# Mutating a helical minibinder against an archaeal ferredoxin

The target, a ferredoxin from a Candidatus Verstraetearchaeota archaeon: MIKVKIIEERCIGCGGCIALAPKIFEYSEEAIAQIKNEFRIENKRNFGLIPDKFVENIKHIVKLCPTYAIEIEE

The starting design, an 89-residue minibinder: PSEEIKELIEQFVELLEELKKANGKYKKFVDVQTEALSKASLERMVKMVKAIALMYIALNEEDGEDDSEVDKIIDELERVADEIERRAQ

The predicted pose of the binder on its target:
């Protein structure tokens, strides 16, 4: 299990995370990335607990994000 | 002034569609981005286009493939995004 955080003030909506991991990420109403409900920690749209099978997609997303809005915790 | 920015954003979206046609691996990214741009306010679109261009630059560098058509399209995406940013200031 991997903890993933979106730093919302950094996200400007490039769409890379949604394209790479559409099962985990979606656009919010503000056109920034949010975590789909089934993965959220404490019902927070910017904080998720993600199955290990997605780890390579998450690592790719971290590198691809131009504003470094997505971080792996732990 | 806003009409010029709108025309440049349309040009940017056309370049995204060209990128998708040039190499199918970009389809999933372009489809997500063009849908998001179609729903965004103009202010939001101005911010998004620069981020999108930077993403493709990084993605293209990861692949290591030499595709001159893709390279030219990505360069043009950055150029148009820079012009949009300049005019929106």
């Amino acid at each position: 299990m991997i903890k993933v955080k979106i730093i919302e003030e950094r996200c400007i909506g490039c769409g890379g995370c949604i394209a790479l991991a559409p099962k985990i990420f979606e656009y919010s109403e503000e056109a920034i990335a949010q975590i789909k409900n089934e993965f959220r920690i404490e019902n927070k749209r910017n904080f998720g607990l993600i199955p290990d099978k997605f780890v390579e997609n998450i690592k790719h997303i971290v590198k691809l994000c131009p504003t470094y809005a997505i971080e792996i915790e732990e | 002034p806003s009409e010029e920015i709108k025309e440049l954003i349309e040009q940017f979206v056309e370049l995204l569609e060209e990128l998708k046609k040039a190499n199918g691996k970009y389809k999933k990214f372009v489809d997500v981005q063009t849908e998001a741009l179609s729903k965004a306010s103009l202010e939001r679109m101005v911010k998004m286009v620069k981020a999108i261009a930077l993403m493709y630059i990084a993605l293209n560098e990861e692949d290591g493939e030499d595709d001159s058509e893709v390279d030219k399209i990505i360069d043009e995406l950055e150029r148009v995004a820079d012009e949009i940013e300049r005019r929106a200031q």

The site centered on the target's C11–G16 stretch and the helical residues I18, A19 and L20. Beside them lay Y27 and A31, and a patch spanning H60 to Y68. The binder's helix 2 met the target mainly through K28, F29, V32, Q33 and A36, and helix 3 through R44, A51, I52, L54, M55, L59 and E62.

All structures and binding effects here came from computer prediction, with no laboratory measurement behind them. In each round, a script mutated the working design, meaning the best binder so far, and the variant replaced it only if it ranked higher.

## Round 1: K47→L

K47→L made no real difference to predicted binding. The binder's K47, on helix 3, only grazed the target's I12, and leucine did the same. Neither the charge nor its hydrophobic replacement seemed to matter much at this margin, so the working design stayed unchanged.

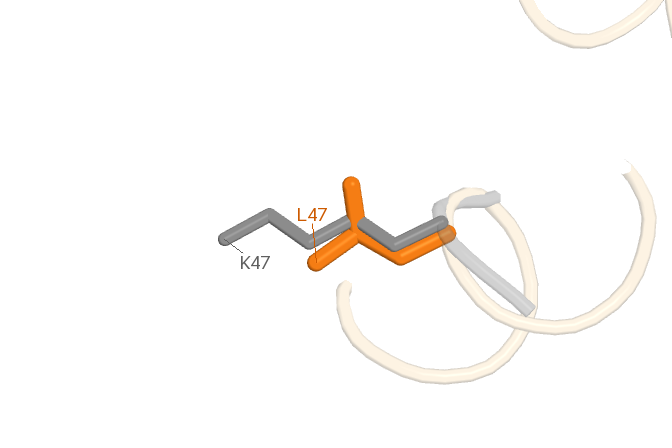
K47→L, with no target residue near enough to draw; close-ups show old side chains in gray, new ones in orange and target residues in blue. Only one of the repeated predictions is pictured each time, with dashes for its possible hydrogen bonds; some don't hold up in repeat predictions, and the text doesn't count them.

## Round 2: A36→G + R79→N

Benchmarked against the working design, the A36→G + R79→N variant ranked far lower for predicted binding. The binder's A36 had rested against the target's Y27, while R79, on helix 4, had no stable contact. The variant could not be placed reliably. Glycine removes a methyl group and asparagine is a poor helix former, but their effects could not be separated.

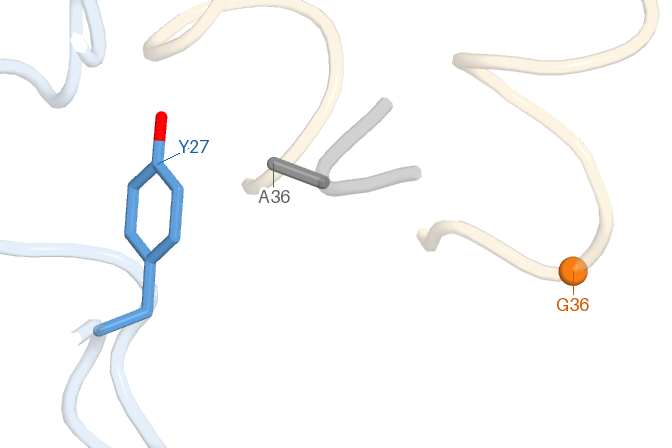
A36→G near the target's Y27, with the variant overlaid on the earlier pose.

## Round 3: F29→I + Q33→I + E62→S

Where F29→I + Q33→I + E62→S was introduced, predicted affinity fell sharply, and no dependable binding mode emerged. The binder's F29 had covered the target's G16, A19 and L20. Its Q33 had hydrogen-bonded to the target's C14 backbone, and E62 to the target's H60. Isoleucine offers neither a broad ring nor a hydrogen-bonding side chain, and serine has little reach, so any of these changes could have hurt.

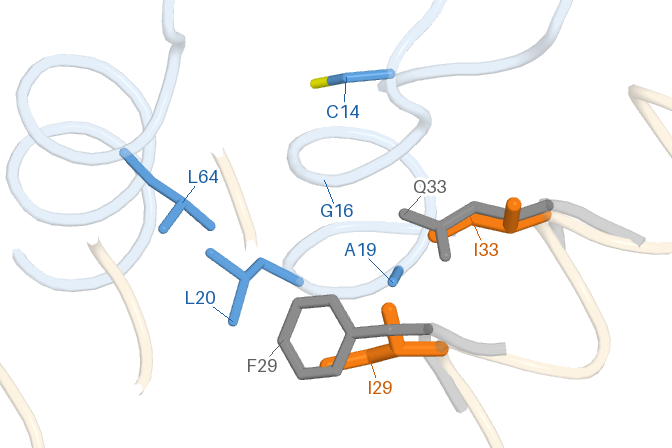
F29→I and Q33→I overlaid on the earlier pose, with the target's C14, G16, A19, L20 and L64.

## Round 4: D82→N

D82→N left predicted binding about the same. On the binder's helix 4, neither aspartate nor its neutral counterpart made lasting contact with the target, which probably explains the indifference. The mutation was not kept.

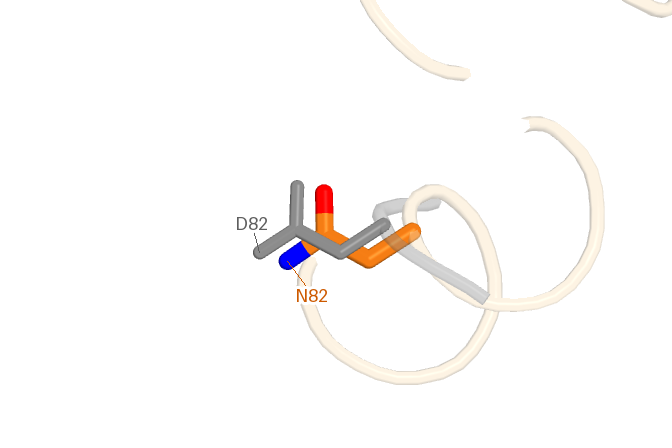
D82→N, with no target residue close enough to show.

## Round 5: V32→E

Compared with the working design, the V32→E variant ranked lower for predicted binding. The binder's V32 had nestled among the target's G15, I18, A19 and Y27, whereas the glutamate variant's position was uncertain. This largely nonpolar hollow likely suits valine's compact, branched shape and offers little to compensate a buried charge.

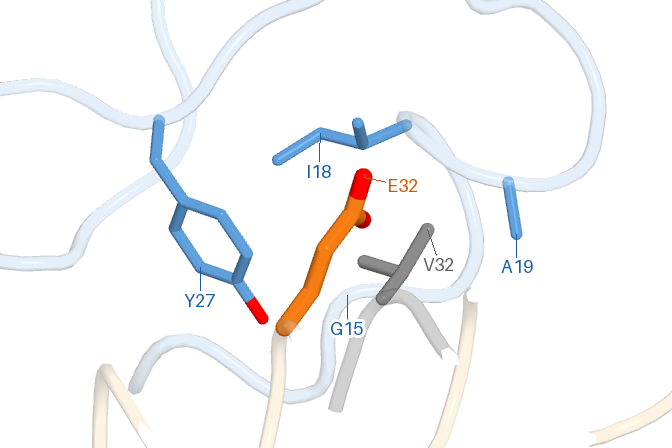
V32→E among the target's G15, I18, A19 and Y27.

## Round 6: A36→G + S41→D + A58→K

With A36→G + S41→D + A58→K, the binder's predicted affinity dropped steeply. Its A36 had leaned on the target's Y27, loop residue S41 had no regular partner, and A58 on helix 3 had just brushed the target's L64. Without a trustworthy model of the complex, neither the glycine nor either new charge could be singled out.

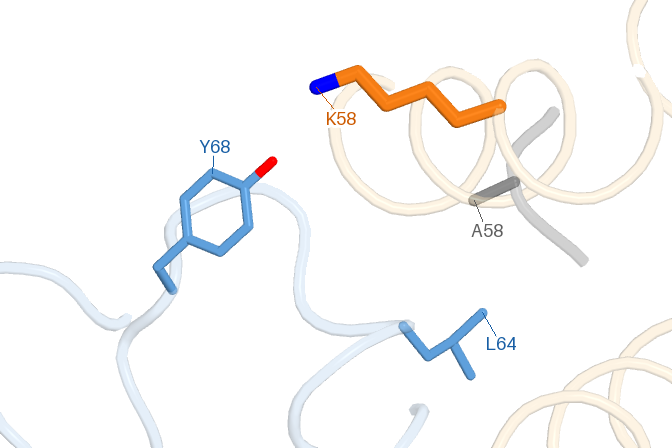
A58→K near the target's L64 and Y68, superimposed on the earlier pose.

## Round 7: A36→G + A51→G

A36→G + A51→G made predicted binding much weaker and left the docking unresolved. The binder's A36 methyl had met the target's Y27, and its A51 methyl had met I12 and C14. Removing both may have loosened helices 2 and 3 in this design, though that did not show how either glycine would behave in other surroundings.

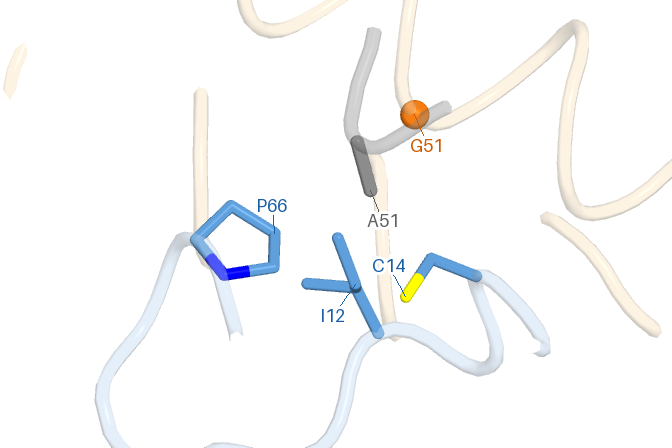
A51→G beside the target's I12, C14 and P66.

## Round 8: F29→M + R44→F + L54→V

Against the working design, the F29→M + R44→F + L54→V variant ranked far lower for predicted binding, with no convincing placement. The binder's R44 had lain along the target's I12 and A31 and hydrogen-bonded to their backbones, which a phenyl ring cannot do. The variant also gave up the F29 ring over the target's G16, A19 and L20, and shortened L54 at the target's P66. Each was a plausible cost.

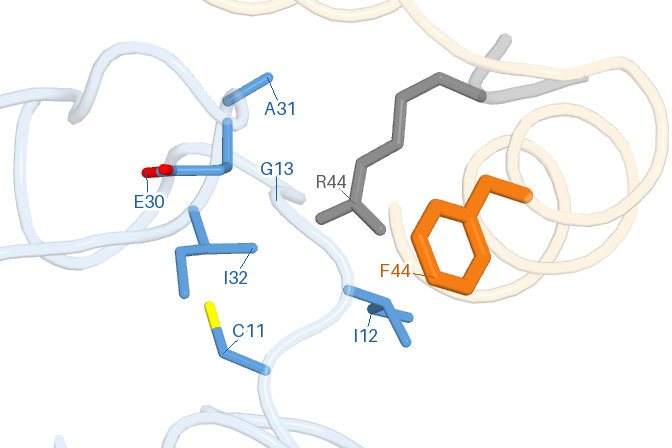
R44→F with the target's C11–G13 and E30–I32.

## Round 9: A58→V

Where A58→V was made, predicted affinity was preserved. The binder's alanine had skimmed the target's L64, and valine pressed properly against it. A little more hydrophobic contact here was apparently not enough to matter, and the starting sequence remained the working design.

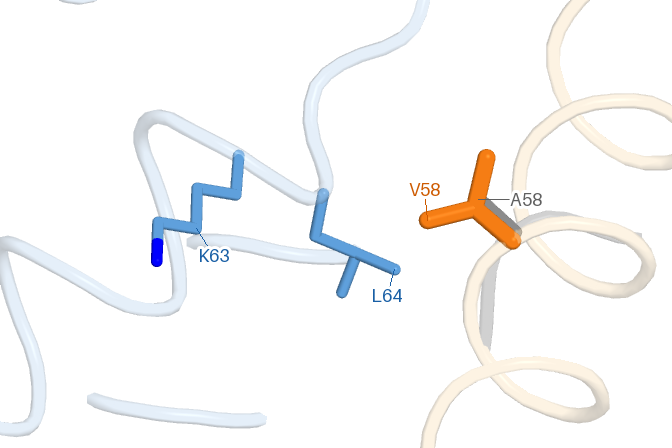
A58→V next to the target's K63 and L64.

## Round 10: K47→L + A51→G + N60→H

K47→L + A51→G + N60→H made predicted binding stronger. On the binder, position 47 still only grazed the target's I12, and position 60 stayed out of steady contact. Where A51 had sat firmly against the target's I12 and C14, glycine lightly touched those residues and P66. Meanwhile, the binder's M48 gained contact with the target's G13.

Losing the methyl may have let helix 3 settle differently, but no variant isolated that change, and K47→L alone had been neutral. All three mutations were carried forward.

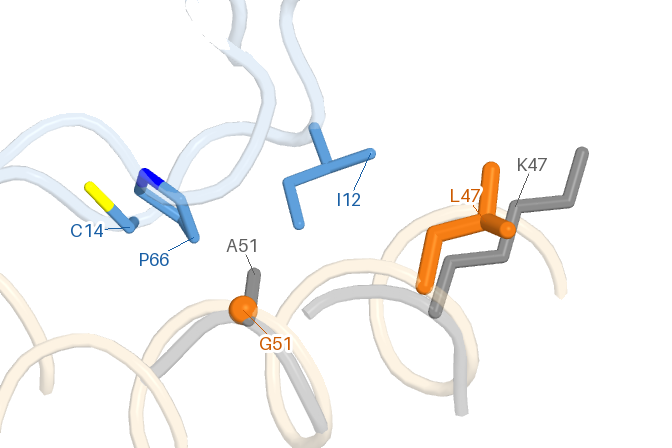
A51→G and K47→L with the target's I12, C14 and P66.

## Round 11: K39→L

Benchmarked against the new working design, the K39→L variant ranked far lower for predicted binding. Neither residue at this position on the binder's helix 2 consistently touched the target. Yet the binder's R44 lost its hydrogen bond to the target's I12 backbone, and M48 lost contact with G13. The effect seemed indirect, and the contacts did not reveal its cause.

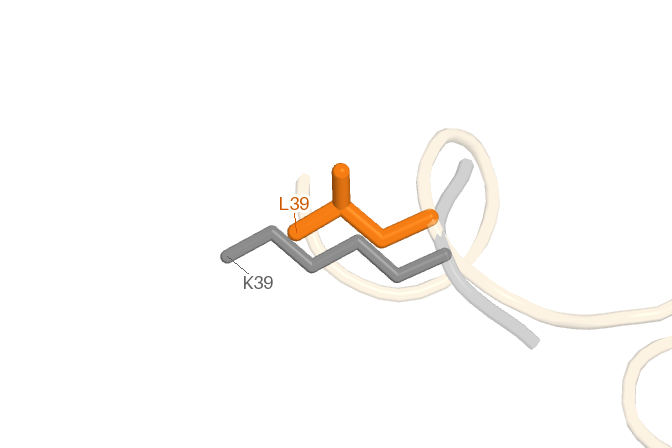
K39→L, with no target residue within drawing range.

## Round 12: A58→K

Where A58→K was made alone, predicted affinity climbed. The binder's alanine had scarcely reached the target's L64. Lysine lay against that leucine and hydrogen-bonded to the target's Y68 and to the backbone of K63 and C65. The binder's M48 also picked up contact with the target's A31.

Valine had reached L64 without benefit, so the gain probably came from lysine's length and its amino group, which suits exposed backbone carbonyls. Its poor showing in round 6 had come with other mutations and on an earlier design. K58 joined the working design.

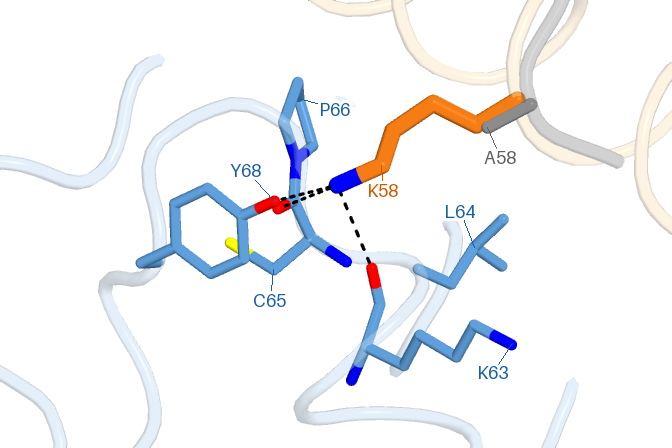
A58→K with the target's K63, L64, C65, P66 and Y68.

## Round 13: A36→G + L77→M

A36→G + L77→M strengthened predicted binding. Glycine at the binder's position 36 kept only a light touch on the target's Y27, while V32 regained contact with the target's G15. On the binder's helix 4, neither L77 nor M77 engaged the target.

A36→G had appeared in three much poorer variants, so its effect may depend on context, or its companions may have driven those results. The contacts did not settle which mutation helped here. Both were kept.

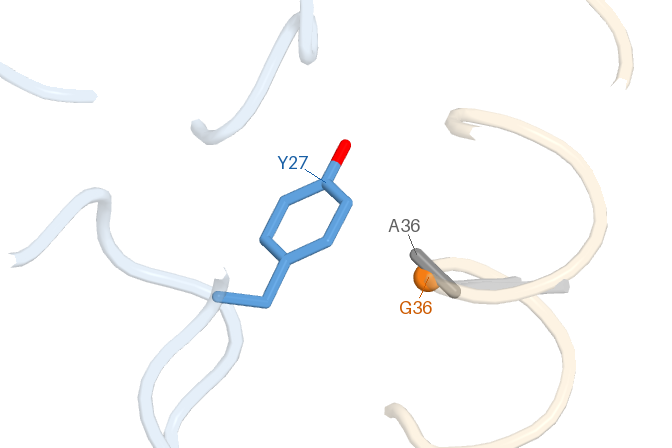
A36→G beside the target's Y27.

## Round 14: K6→R + G24→P + S41→D

Set against the working design, the K6→R + G24→P + S41→D variant ranked far lower for predicted binding and could not be docked with confidence. None of the original binder residues had held a target contact. Proline might have distorted helix 2, or aspartate in the loop might have been repelled by the target's E29 and E30. Neither idea was tested separately.

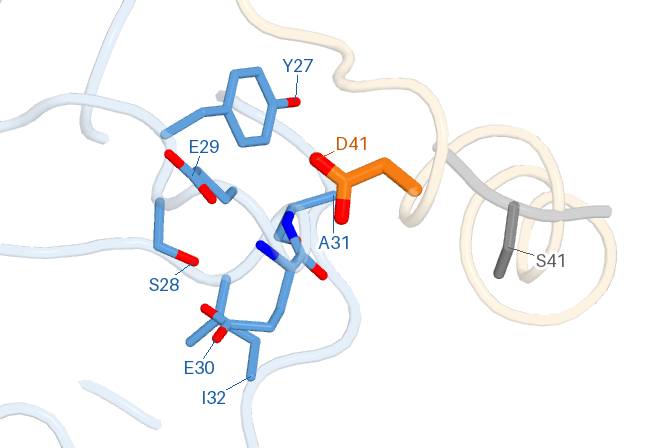
S41→D overlaid on the earlier pose, near the target's Y27–I32.

## Round 15: V32→A

With V32→A, predicted affinity plunged, and the complex became uncertain. The binder's valine had filled the space among the target's G15, I18, A19 and Y27, which alanine was probably too small to do. Together with the glutamate result, this suggested that the position needs both nonpolar character and enough bulk.

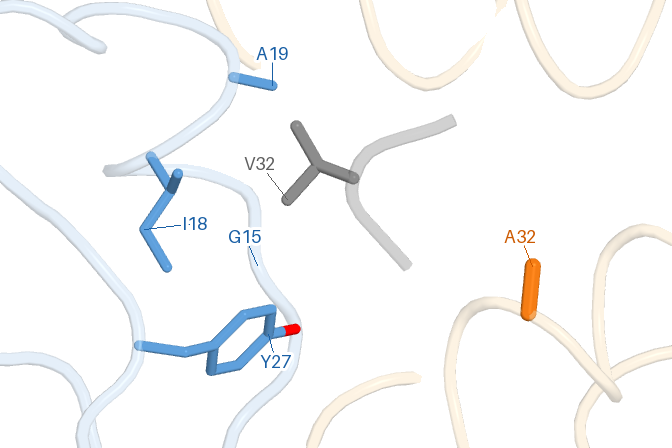
V32→A superimposed on the earlier pose, with the target's G15, I18, A19 and Y27.

## Round 16: L54→E + Y56→F

L54→E + Y56→F made predicted binding far weaker, leaving no reliable arrangement of the chains. The binder's L54 had rested on the target's P66, a nonpolar ring poorly matched to a carboxylate. Its Y56 had no steady target contact, though losing the hydroxyl could have affected the binder itself.

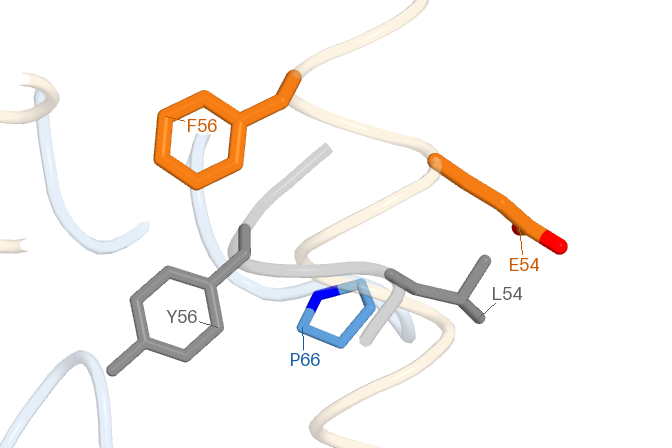
L54→E and Y56→F overlaid on the earlier pose, with the target's P66.

## Round 17: A40→S + L54→M + E62→D

Relative to the working design, the A40→S + L54→M + E62→D variant ranked far lower for predicted binding. The binder's loop residue A40 had brushed the target's A31, L54 had covered P66, and E62 had hydrogen-bonded to the target's H60. These conservative swaps yielded no credible pose. Methionine's different shape or aspartate's shorter reach might have mattered, as might the added serine hydroxyl.

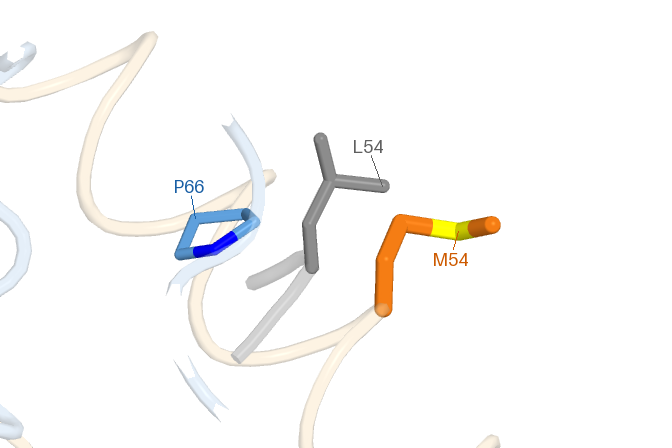
L54→M near the target's P66, laid over the earlier pose.

## Round 18: L54→E + V80→T

Where L54→E + V80→T was introduced, predicted affinity dropped heavily, and the binder's placement was again doubtful. Its leucine on the target's P66 became a charged residue, while V80 on helix 4 had made no stable target contact. Every variant replacing L54 had fared badly, suggesting that leucine's fit mattered, although each carried other mutations too.

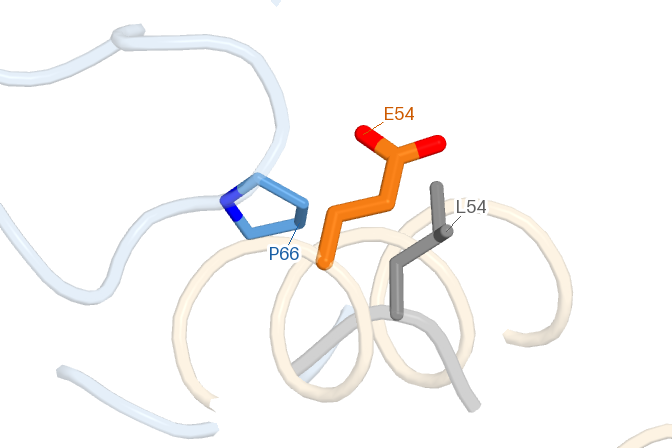
L54→E by the target's P66, superimposed on the earlier pose.

## The final design

The best design came from round 13 and carried A36→G + K47→L + A51→G + A58→K + N60→H + L77→M. It ranked far above the start for predicted binding, with a confidently modelled interface.

Its sequence: PSEEIKELIEQFVELLEELKKANGKYKKFVDVQTEGLSKASLERMVLMVKGIALMYIKLHEEDGEDDSEVDKIIDEMERVADEIERRAQ

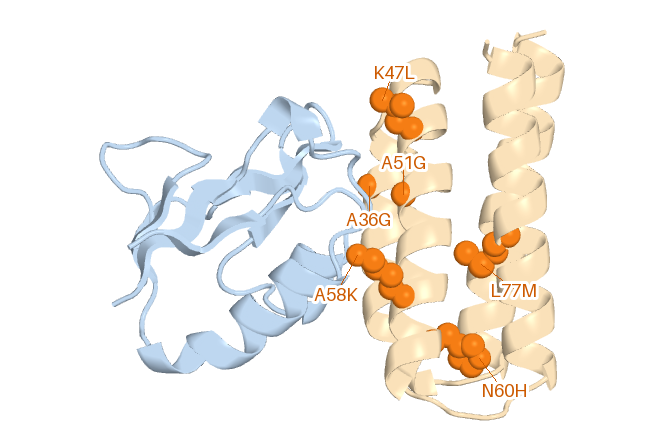
The final complex, with the target in pale blue, the binder in pale orange and side chains that differ from the start as orange spheres.

## What this target wants from a binder

On the binder's helix 2, the predictions favored a compact, branched hydrophobe at position 32, filling the target's G15/I18/A19/Y27 hollow. Valine beat both a smaller and a charged replacement. Beside it, the binder's aromatic F29 covered the target's G16, A19 and L20, and Q33 hydrogen-bonded to the C14 backbone.

On helix 3, they favored a nonpolar middle flanked by long polar side chains. The binder's M48 met the target's G13, Y27 and A31, while I52, L54, M55 and L59 together covered C14, L64 and P66. At one end, the binder's R44 hydrogen-bonded to the target's C11, E30 and A31 backbone. Toward the other, its K58 bonded to the target's K63 and C65 backbone and Y68, and its E62 reached the target's H60. K58 was the only improvement traced to a single mutation. Support for F29, Q33, R44, L54 and E62 was less direct, since they were only changed in combinations.

The predictions argued against shrinking or charging the binder's V32, against leucine at 39 despite its lack of target contact, and more tentatively against replacing L54. Glycines at 36 and 51 belonged to the best design but had fared badly together in the starting one, so they should be reassessed in any new sequence.